Substitutions in a minibinder against CheA

Our target is the chemotaxis protein CheA from Rothia.

Target sequence: MTAENKGFSRRKLLKAGAVGVPTAGLLAFGSTLVTAAPANAISTDGWWGSETSAGFQRFMNAVMGANLVVDGVISSQDAAMQTWCPGIVGGWEWVPYYQATGSPTITYMHKWLGNKATNGKFSPTDIASLQKHYGVSVDGSLDGPSQTIKALQNEINQWV

Starting binder: QSLEEKFVIAAIIIAFQIVEKEKIDLDDDDDYERFKESLYEGTKEQYEFFKESFGGFDEDYAKELLEEAIYEYKNFEDIEELLEYARQ

In silico complex, binder last:
Amino acid sequence: MTAENKGFSRRKLLKAGAVGVPTAGLLAFGSTLVTAAPANAISTDGWWGSETSAGFQRFMNAVMGANLVVDGVISSQDAAMQTWCPGIVGGWEWVPYYQATGSPTITYMHKWLGNKATNGKFSPTDIASLQKHYGVSVDGSLDGPSQTIKALQNEINQWV
Amino acid sequence: QSLEEKFVIAAIIIAFQIVEKEKIDLDDDDDYERFKESLYEGTKEQYEFFKESFGGFDEDYAKELLEEAIYEYKNFEDIEELLEYARQ
Repeated sequence: MTAENKGFSRRKLLKAGAVGVPTAGLLAFGSTLVTAAPANAISTDGWWGSETSAGFQRFMNAVMGANLVVDGVISSQDAAMQTWCPGIVGGWEWVPYYQATGSPTITYMHKWLGNKATNGKFSPTDIASLQKHYGVSVDGSLDGPSQTIKALQNEINQWV
Repeated sequence: QSLEEKFVIAAIIIAFQIVEKEKIDLDDDDDYERFKESLYEGTKEQYEFFKESFGGFDEDYAKELLEEAIYEYKNFEDIEELLEYARQ
């Protein structure tokens, strides 16, 4: 019996041994069906581009039921926020602060992180909440490359 | 870059936006006072973040940083030049 208690996690990705049967058919998950890079998997390099924006939209749809359009663009954000997030290099629409109306993607980020904001505008407070969520240093900045962005990218890939 | 430097750079971005939107003449005393008020209001979210999350900013210090931003604003031609500087 202990041979099966090989210490292998049952969450081994989706069943590296899962399933209920000896699993013959799909046991080679590592190479064929389950472990093929999901079509929606994103880079995990700590730089936020449009691929990360699309991945985050899918993630909000999966975990928050957000029904976002997955267009890879976080709309209508205050351009001054760029100074707080050098690690963001694409996938955001930056506008003058007086034109920023926010994004439903960020509204769901607020809800996901338990922030009080509801205006769909990204702020250093949201950065700090992300940092607390991932257990990294909390300074309100997404540097490039960012440990915080990398952690988010890795989590997104668990929900593809 | 320090958090104070990020705040100053954000304030310079907002300064460009205010001048363009409100057609500010910085040599006119009334325009200059309106510019400073608009700049304070436009940066309030970043200022309140510091006050609530980390401490260490008070209103007098924030106003000193805004004066620095107004001085430094003149060293840049546009927001793109400033952002290139900020990414270093």

Every structure and binding outcome here is a computational prediction, and none has been measured.

1. With the starting binder as our baseline, we begin with Phe50Tyr in its second helix, where the phenylalanine rests against target Trp84. Predicted binding is about the same, so the baseline stays. Tyr50 makes no steady target contact, and binder Lys6 loses its salt bridge to target Asp143; neither loss seems costly here.

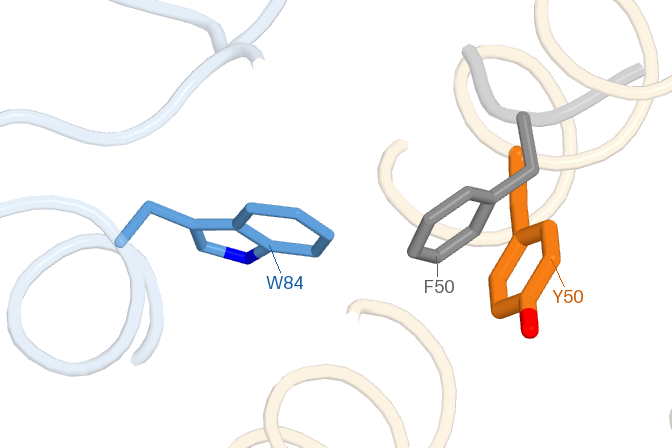
Phe50Tyr beside target Trp84, with the old side chain gray, the new one orange and the target blue. In every panel, a dashed line is a polar contact in that particular model; a bond that most other predictions lack is treated as absent in the text.

2. Now take Lys6Arg, in helix 1. The lysine touches target Trp84 and Ser141, hydrogen-bonds to Thr83 and Ser141, and forms that salt bridge with Asp143. The substitution is computed to be neutral, and we keep lysine. Arginine reproduces all these contacts, probably because it too is long and positively charged.

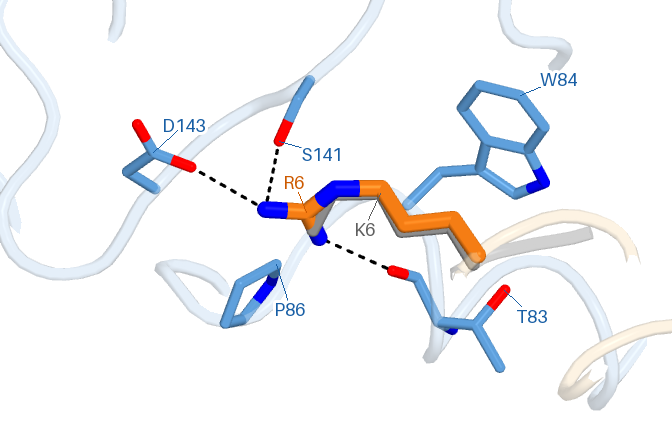
Lys6Arg among target Thr83, Trp84, Ser141 and Asp143.

3. This variant combines Leu3Ala, Gln17Glu and Ile18Phe in helix 1 with Phe50Tyr. Binder Leu3 and Phe50 touch target Trp84, Ile18 touches target Tyr97, and Gln17 lies against target Pro96 and Tyr97, hydrogen-bonding to the latter's backbone. It is predicted to bind worse. The binder shifts, and Ala3 and Phe18 only graze their partners, while Tyr50 holds its contact. Glu17 keeps the hydrogen bond but sits near target Asp78, another negative charge. Looser packing may contribute, though we cannot single out a substitution.

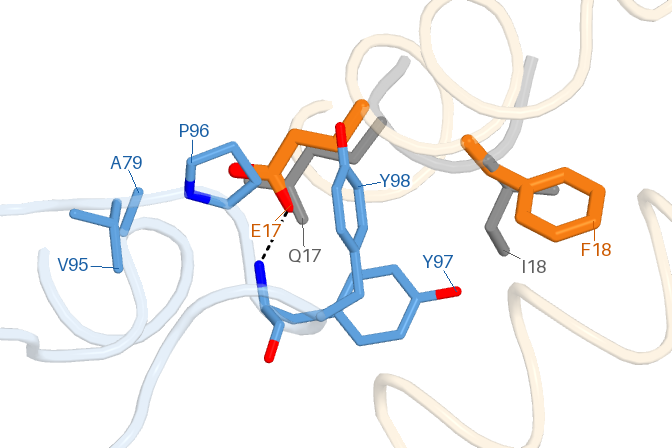
Gln17Glu and Ile18Phe near target Pro96, Tyr97 and Tyr98.

4. Consider Lys6Ser, Lys21Tyr, Phe49Tyr and Leu83Asn. Lys6 makes the polar contacts we just saw, Lys21 in helix 1 touches target Tyr98, and Leu83 in helix 4 touches target Gln82. Phe49, in helix 2, sits against target Trp84, Pro124, Thr125 and Gly140. The combination is computed to be strongly unfavorable. The binder cannot be placed reliably, so we have no new contacts to read, but serine plausibly lacks the reach and charge to replace lysine.

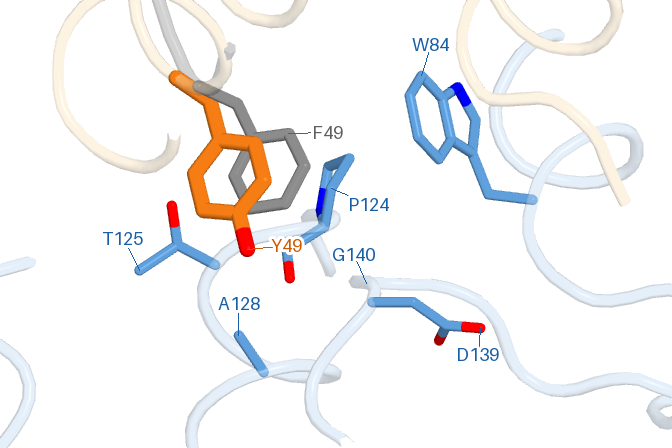
Phe49Tyr, laid onto the baseline's pose, near target Trp84, Pro124, Thr125 and Gly140.

5. Here we have Leu3Asp, Lys6Asn, Phe49His and Phe50Val, all at positions touching target Trp84. This variant is predicted to bind far worse, and no trustworthy arrangement emerges. Smaller or more polar side chains probably strip nonpolar cover from the tryptophan, although their individual effects are unresolved.

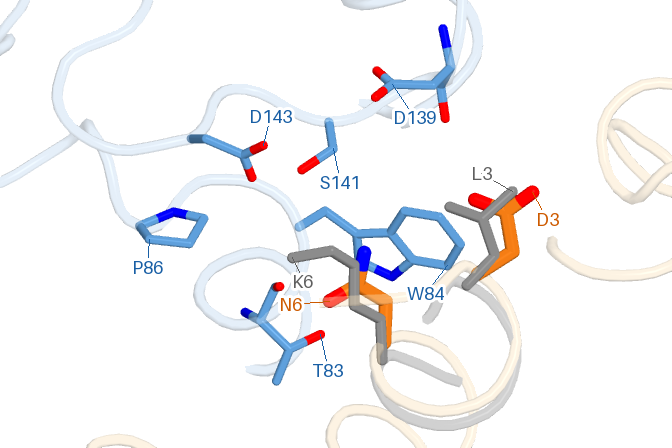
Lys6Asn and Leu3Asp, laid onto the baseline's pose, near target Thr83, Trp84, Ser141 and Asp143.

6. Next come Ala10Thr, Gln17Glu, Gln46Val and Phe49Met. In helix 1, Ala10 grazes target Ala80, Thr83 and Trp84, and Gln17 meets target Pro96 and Tyr97; in helix 2, Gln46 and Phe49 both lean on target Trp84. The set is computed to be highly unfavorable, leaving the binder's position uncertain. Losing the aromatic ring may matter, as may putting beta-branched threonine and valine into helices.

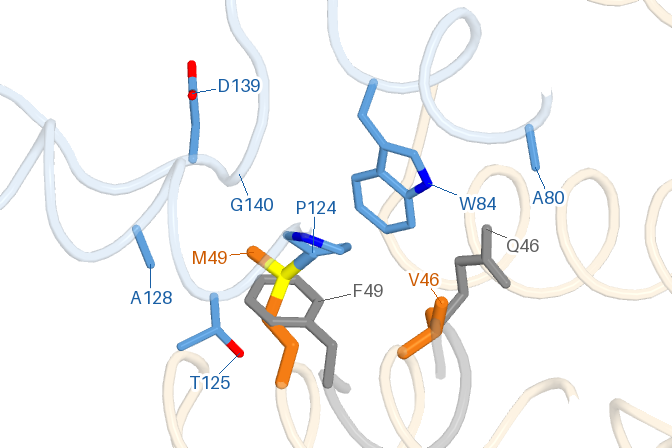
Phe49Met and Gln46Val near target Ala80, Trp84, Pro124 and Thr125.

7. What about Gln17Glu alone? The glutamine touches target Pro96 and Tyr97 and hydrogen-bonds to the Tyr97 backbone. The variant is predicted to bind better and becomes the baseline. Glutamate retains the hydrogen bond and the Pro96 contact, but loses the packing against Tyr97 and lies near negatively charged target Asp78. Binder Lys6 also loses its salt bridge, so the contacts do not explain the gain.

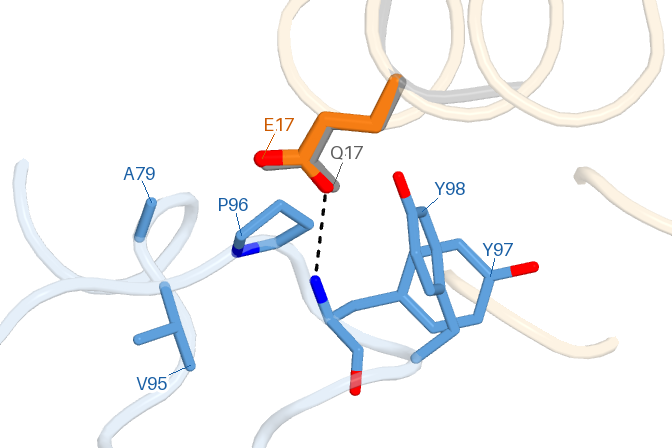
Gln17Glu near target Pro96, Tyr97 and Tyr98.

8. Lys51Ile changes a helix 2 residue with no steady target contact. Computed binding is essentially unchanged, and the baseline stands. Isoleucine does not engage the target either, which may be why. Elsewhere, binder Lys6 regains its salt bridge and Glu17 settles against target Tyr97, without evident benefit.

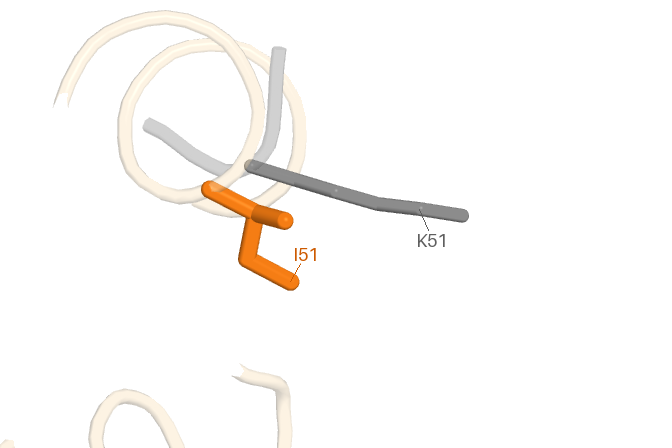
Lys51Ile, with no target residue close enough to draw.

9. We turn to Lys21Arg with Gln46Met, where the old residues touch target Tyr98 and Trp84, respectively. Together they are computed to be unfavorable. Arginine keeps its partner, methionine touches target Ala80 as well as Trp84, and binder Glu17 gains packing against target Tyr97. Binder Phe49, however, loses target Gly140. These contacts offer no clear reason, and neither substitution can be blamed alone.

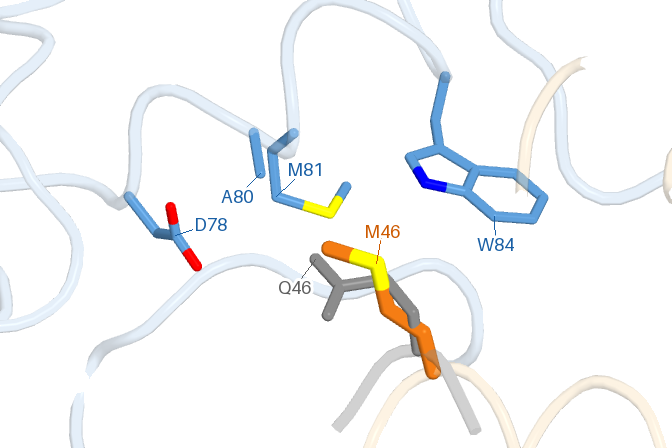
Gln46Met near target Asp78, Ala80, Met81 and Trp84.

10. Now we have Ala10Trp and Phe54Trp. Ala10 only brushes target Ala80, Thr83 and Trp84, while Phe54, in a binder loop, touches target Asp139. Predicted binding stays level, so neither is kept. The binder sits differently, with Trp10 against target Trp84, Ser123 and Pro124, and Trp54 against target Val138. The added bulk seems to trade one fit for a comparable one.

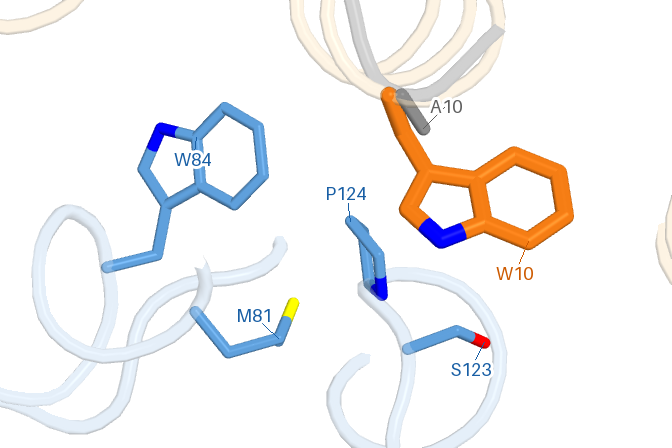
Ala10Trp near target Met81, Trp84, Ser123 and Pro124, with the old binder laid onto the new pose.

11. This variant carries Leu3Pro, Ile9Gln, Gln46Met and Lys51Ile. Leu3 and Gln46 touch target Trp84, Ile9 in helix 1 touches target Thr83, and Lys51 has no steady partner. The combination is computed to be favorable, and all four enter the baseline. Met46 now nestles among target Ala80, Met81, Trp84 and Pro124, and binder Glu17 regains packing against target Tyr97. Pro3 just grazes the tryptophan, Gln9 keeps the threonine contact, and Ile51 stays unengaged. Flexible, nonpolar methionine plausibly suits this hydrophobic patch, but no variant isolates it.

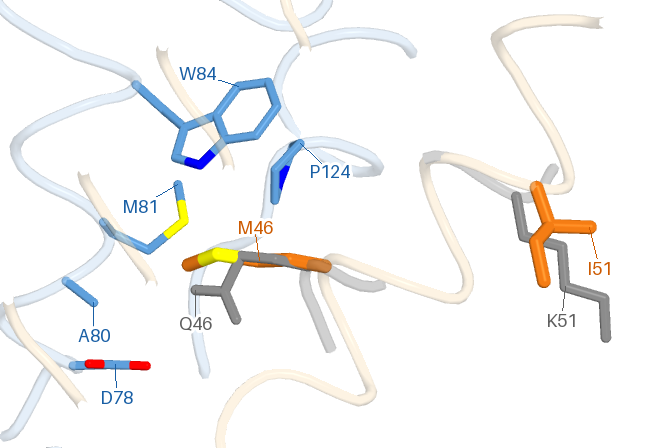
Gln46Met and Lys51Ile, with target Ala80, Met81, Trp84 and Pro124.

12. Take Phe50Leu with Leu82Thr. Phe50 rests on target Trp84, while Leu82, in helix 4, has no steady target contact. We get a variant predicted to bind better, and it becomes the baseline. Leu50 still touches the tryptophan, Thr82 remains unengaged, and binder Lys6 and Ala86 gain packing against target Thr83. Perhaps the smaller leucine lets the helices settle closer, though either substitution could be responsible.

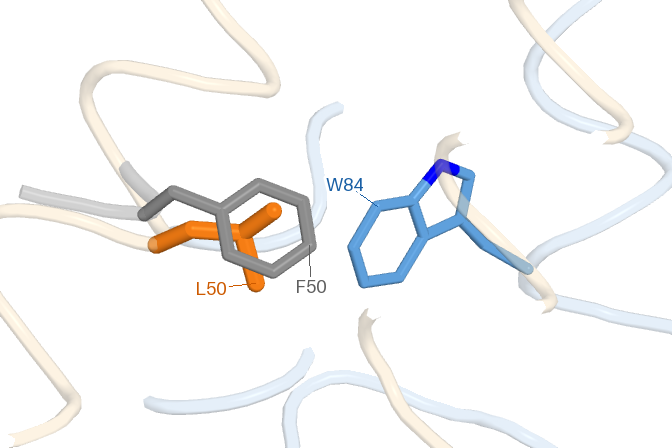
Phe50Leu beside target Trp84.

13. Next are Phe7Ile in helix 1 and Glu45Asp in helix 2, whose old side chains only skim target Trp84 and Asn119, respectively. The pair is computed to be strongly unfavorable. The binder adopts a different pose, with Ile7 against the tryptophan and Asp45 lacking a steady partner. The contacts leave this unexplained; one possibility is that the original residues support the binder's own shape.

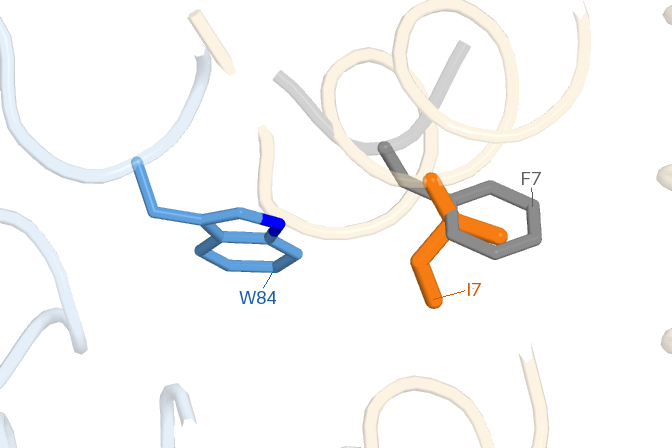
Phe7Ile beside target Trp84.

14. Arg87Val alters a helix 4 residue that lightly touches target Gln82 and Pro86. Predicted binding hardly moves, so arginine stays. Valine rests against target Pro86, and binder Glu17 and Phe49 pick up target Tyr98 and Asp139, respectively. Binder Lys6 loses its packing against target Thr83, so these changes may cancel.

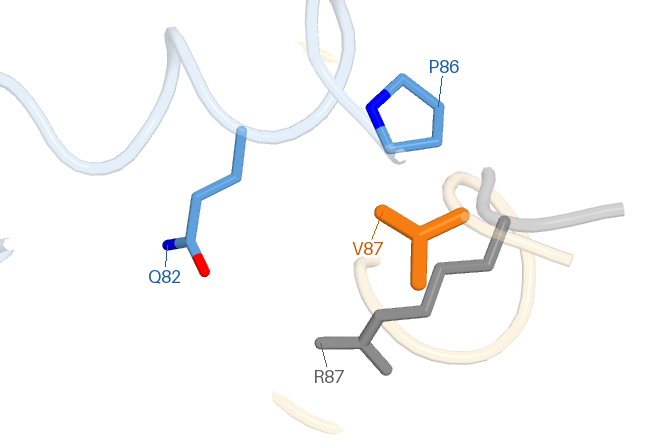
Arg87Val near target Gln82 and Pro86.

15. With Gln9Met, we replace a helix 1 glutamine lying against target Thr83. The substitution is computed to be neutral and is not kept. Methionine makes the same contact, as isoleucine does in the starting binder, suggesting that this position accepts polar and nonpolar side chains alike.

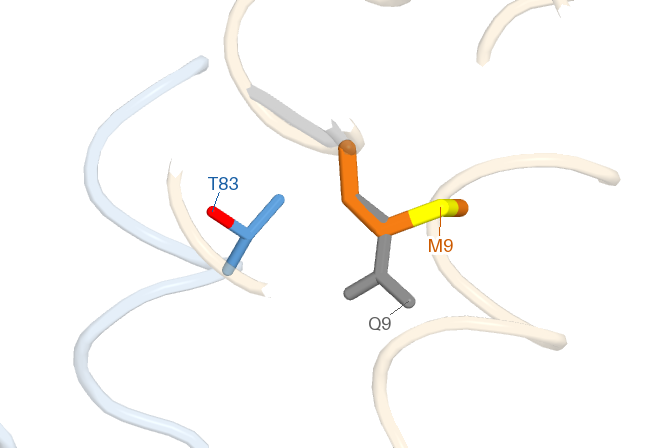
Gln9Met beside target Thr83, with the old binder laid onto the new pose.

Our best design is therefore variant 12, which is predicted to bind far better than the start and has a confidently modelled interface. It carries Leu3Pro, Ile9Gln, Gln17Glu, Gln46Met, Phe50Leu, Lys51Ile and Leu82Thr.

Final binder: QSPEEKFVQAAIIIAFEIVEKEKIDLDDDDDYERFKESLYEGTKEMYEFLIESFGGFDEDYAKELLEEAIYEYKNFEDIEETLEYARQ

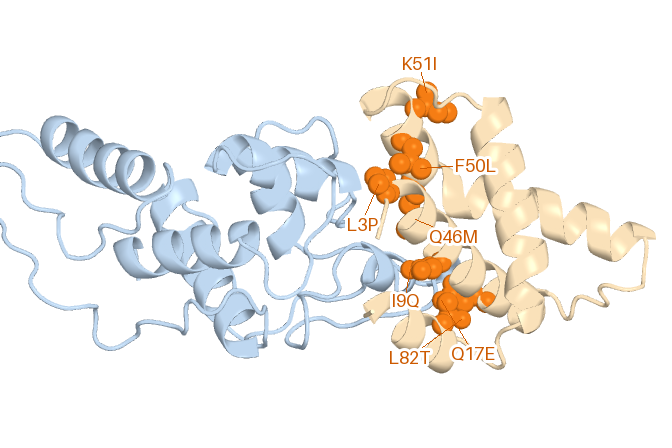
The final complex, with the target pale blue, the binder pale orange and side chains that differ from the start as orange spheres.

So what does this target want? The predictions favor nonpolar cover around target Trp84, supplied by binder helix 2: a flexible methionine at 46, phenylalanine at 49 reaching toward target Pro124, Thr125 and Ala128, and leucine at 50. At binder position 6, they favor a long, positive side chain, lysine or arginine, that can reach target Thr83, Ser141 and Asp143.

Along helix 1, nonpolar Ala10, Ile13, Ile14 and Ile18 cover target Ala80 and Tyr97, and binder Lys21 meets target Tyr98. Glutamate at 17, hydrogen-bonded to the target's Tyr97 backbone, is the only substitution computed to be favorable on its own. Binder Leu83 and Ala86 add contacts with target Gln82 and Thr83, while binder positions 9, 51 and 87 appear tolerant.

The predictions argue against shortening Lys6 while replacing Phe49, against crowding polar residues around the target's tryptophan, and against pairing Phe7Ile with Glu45Asp. Each warning comes from substitutions made together, so it applies most firmly to those combinations.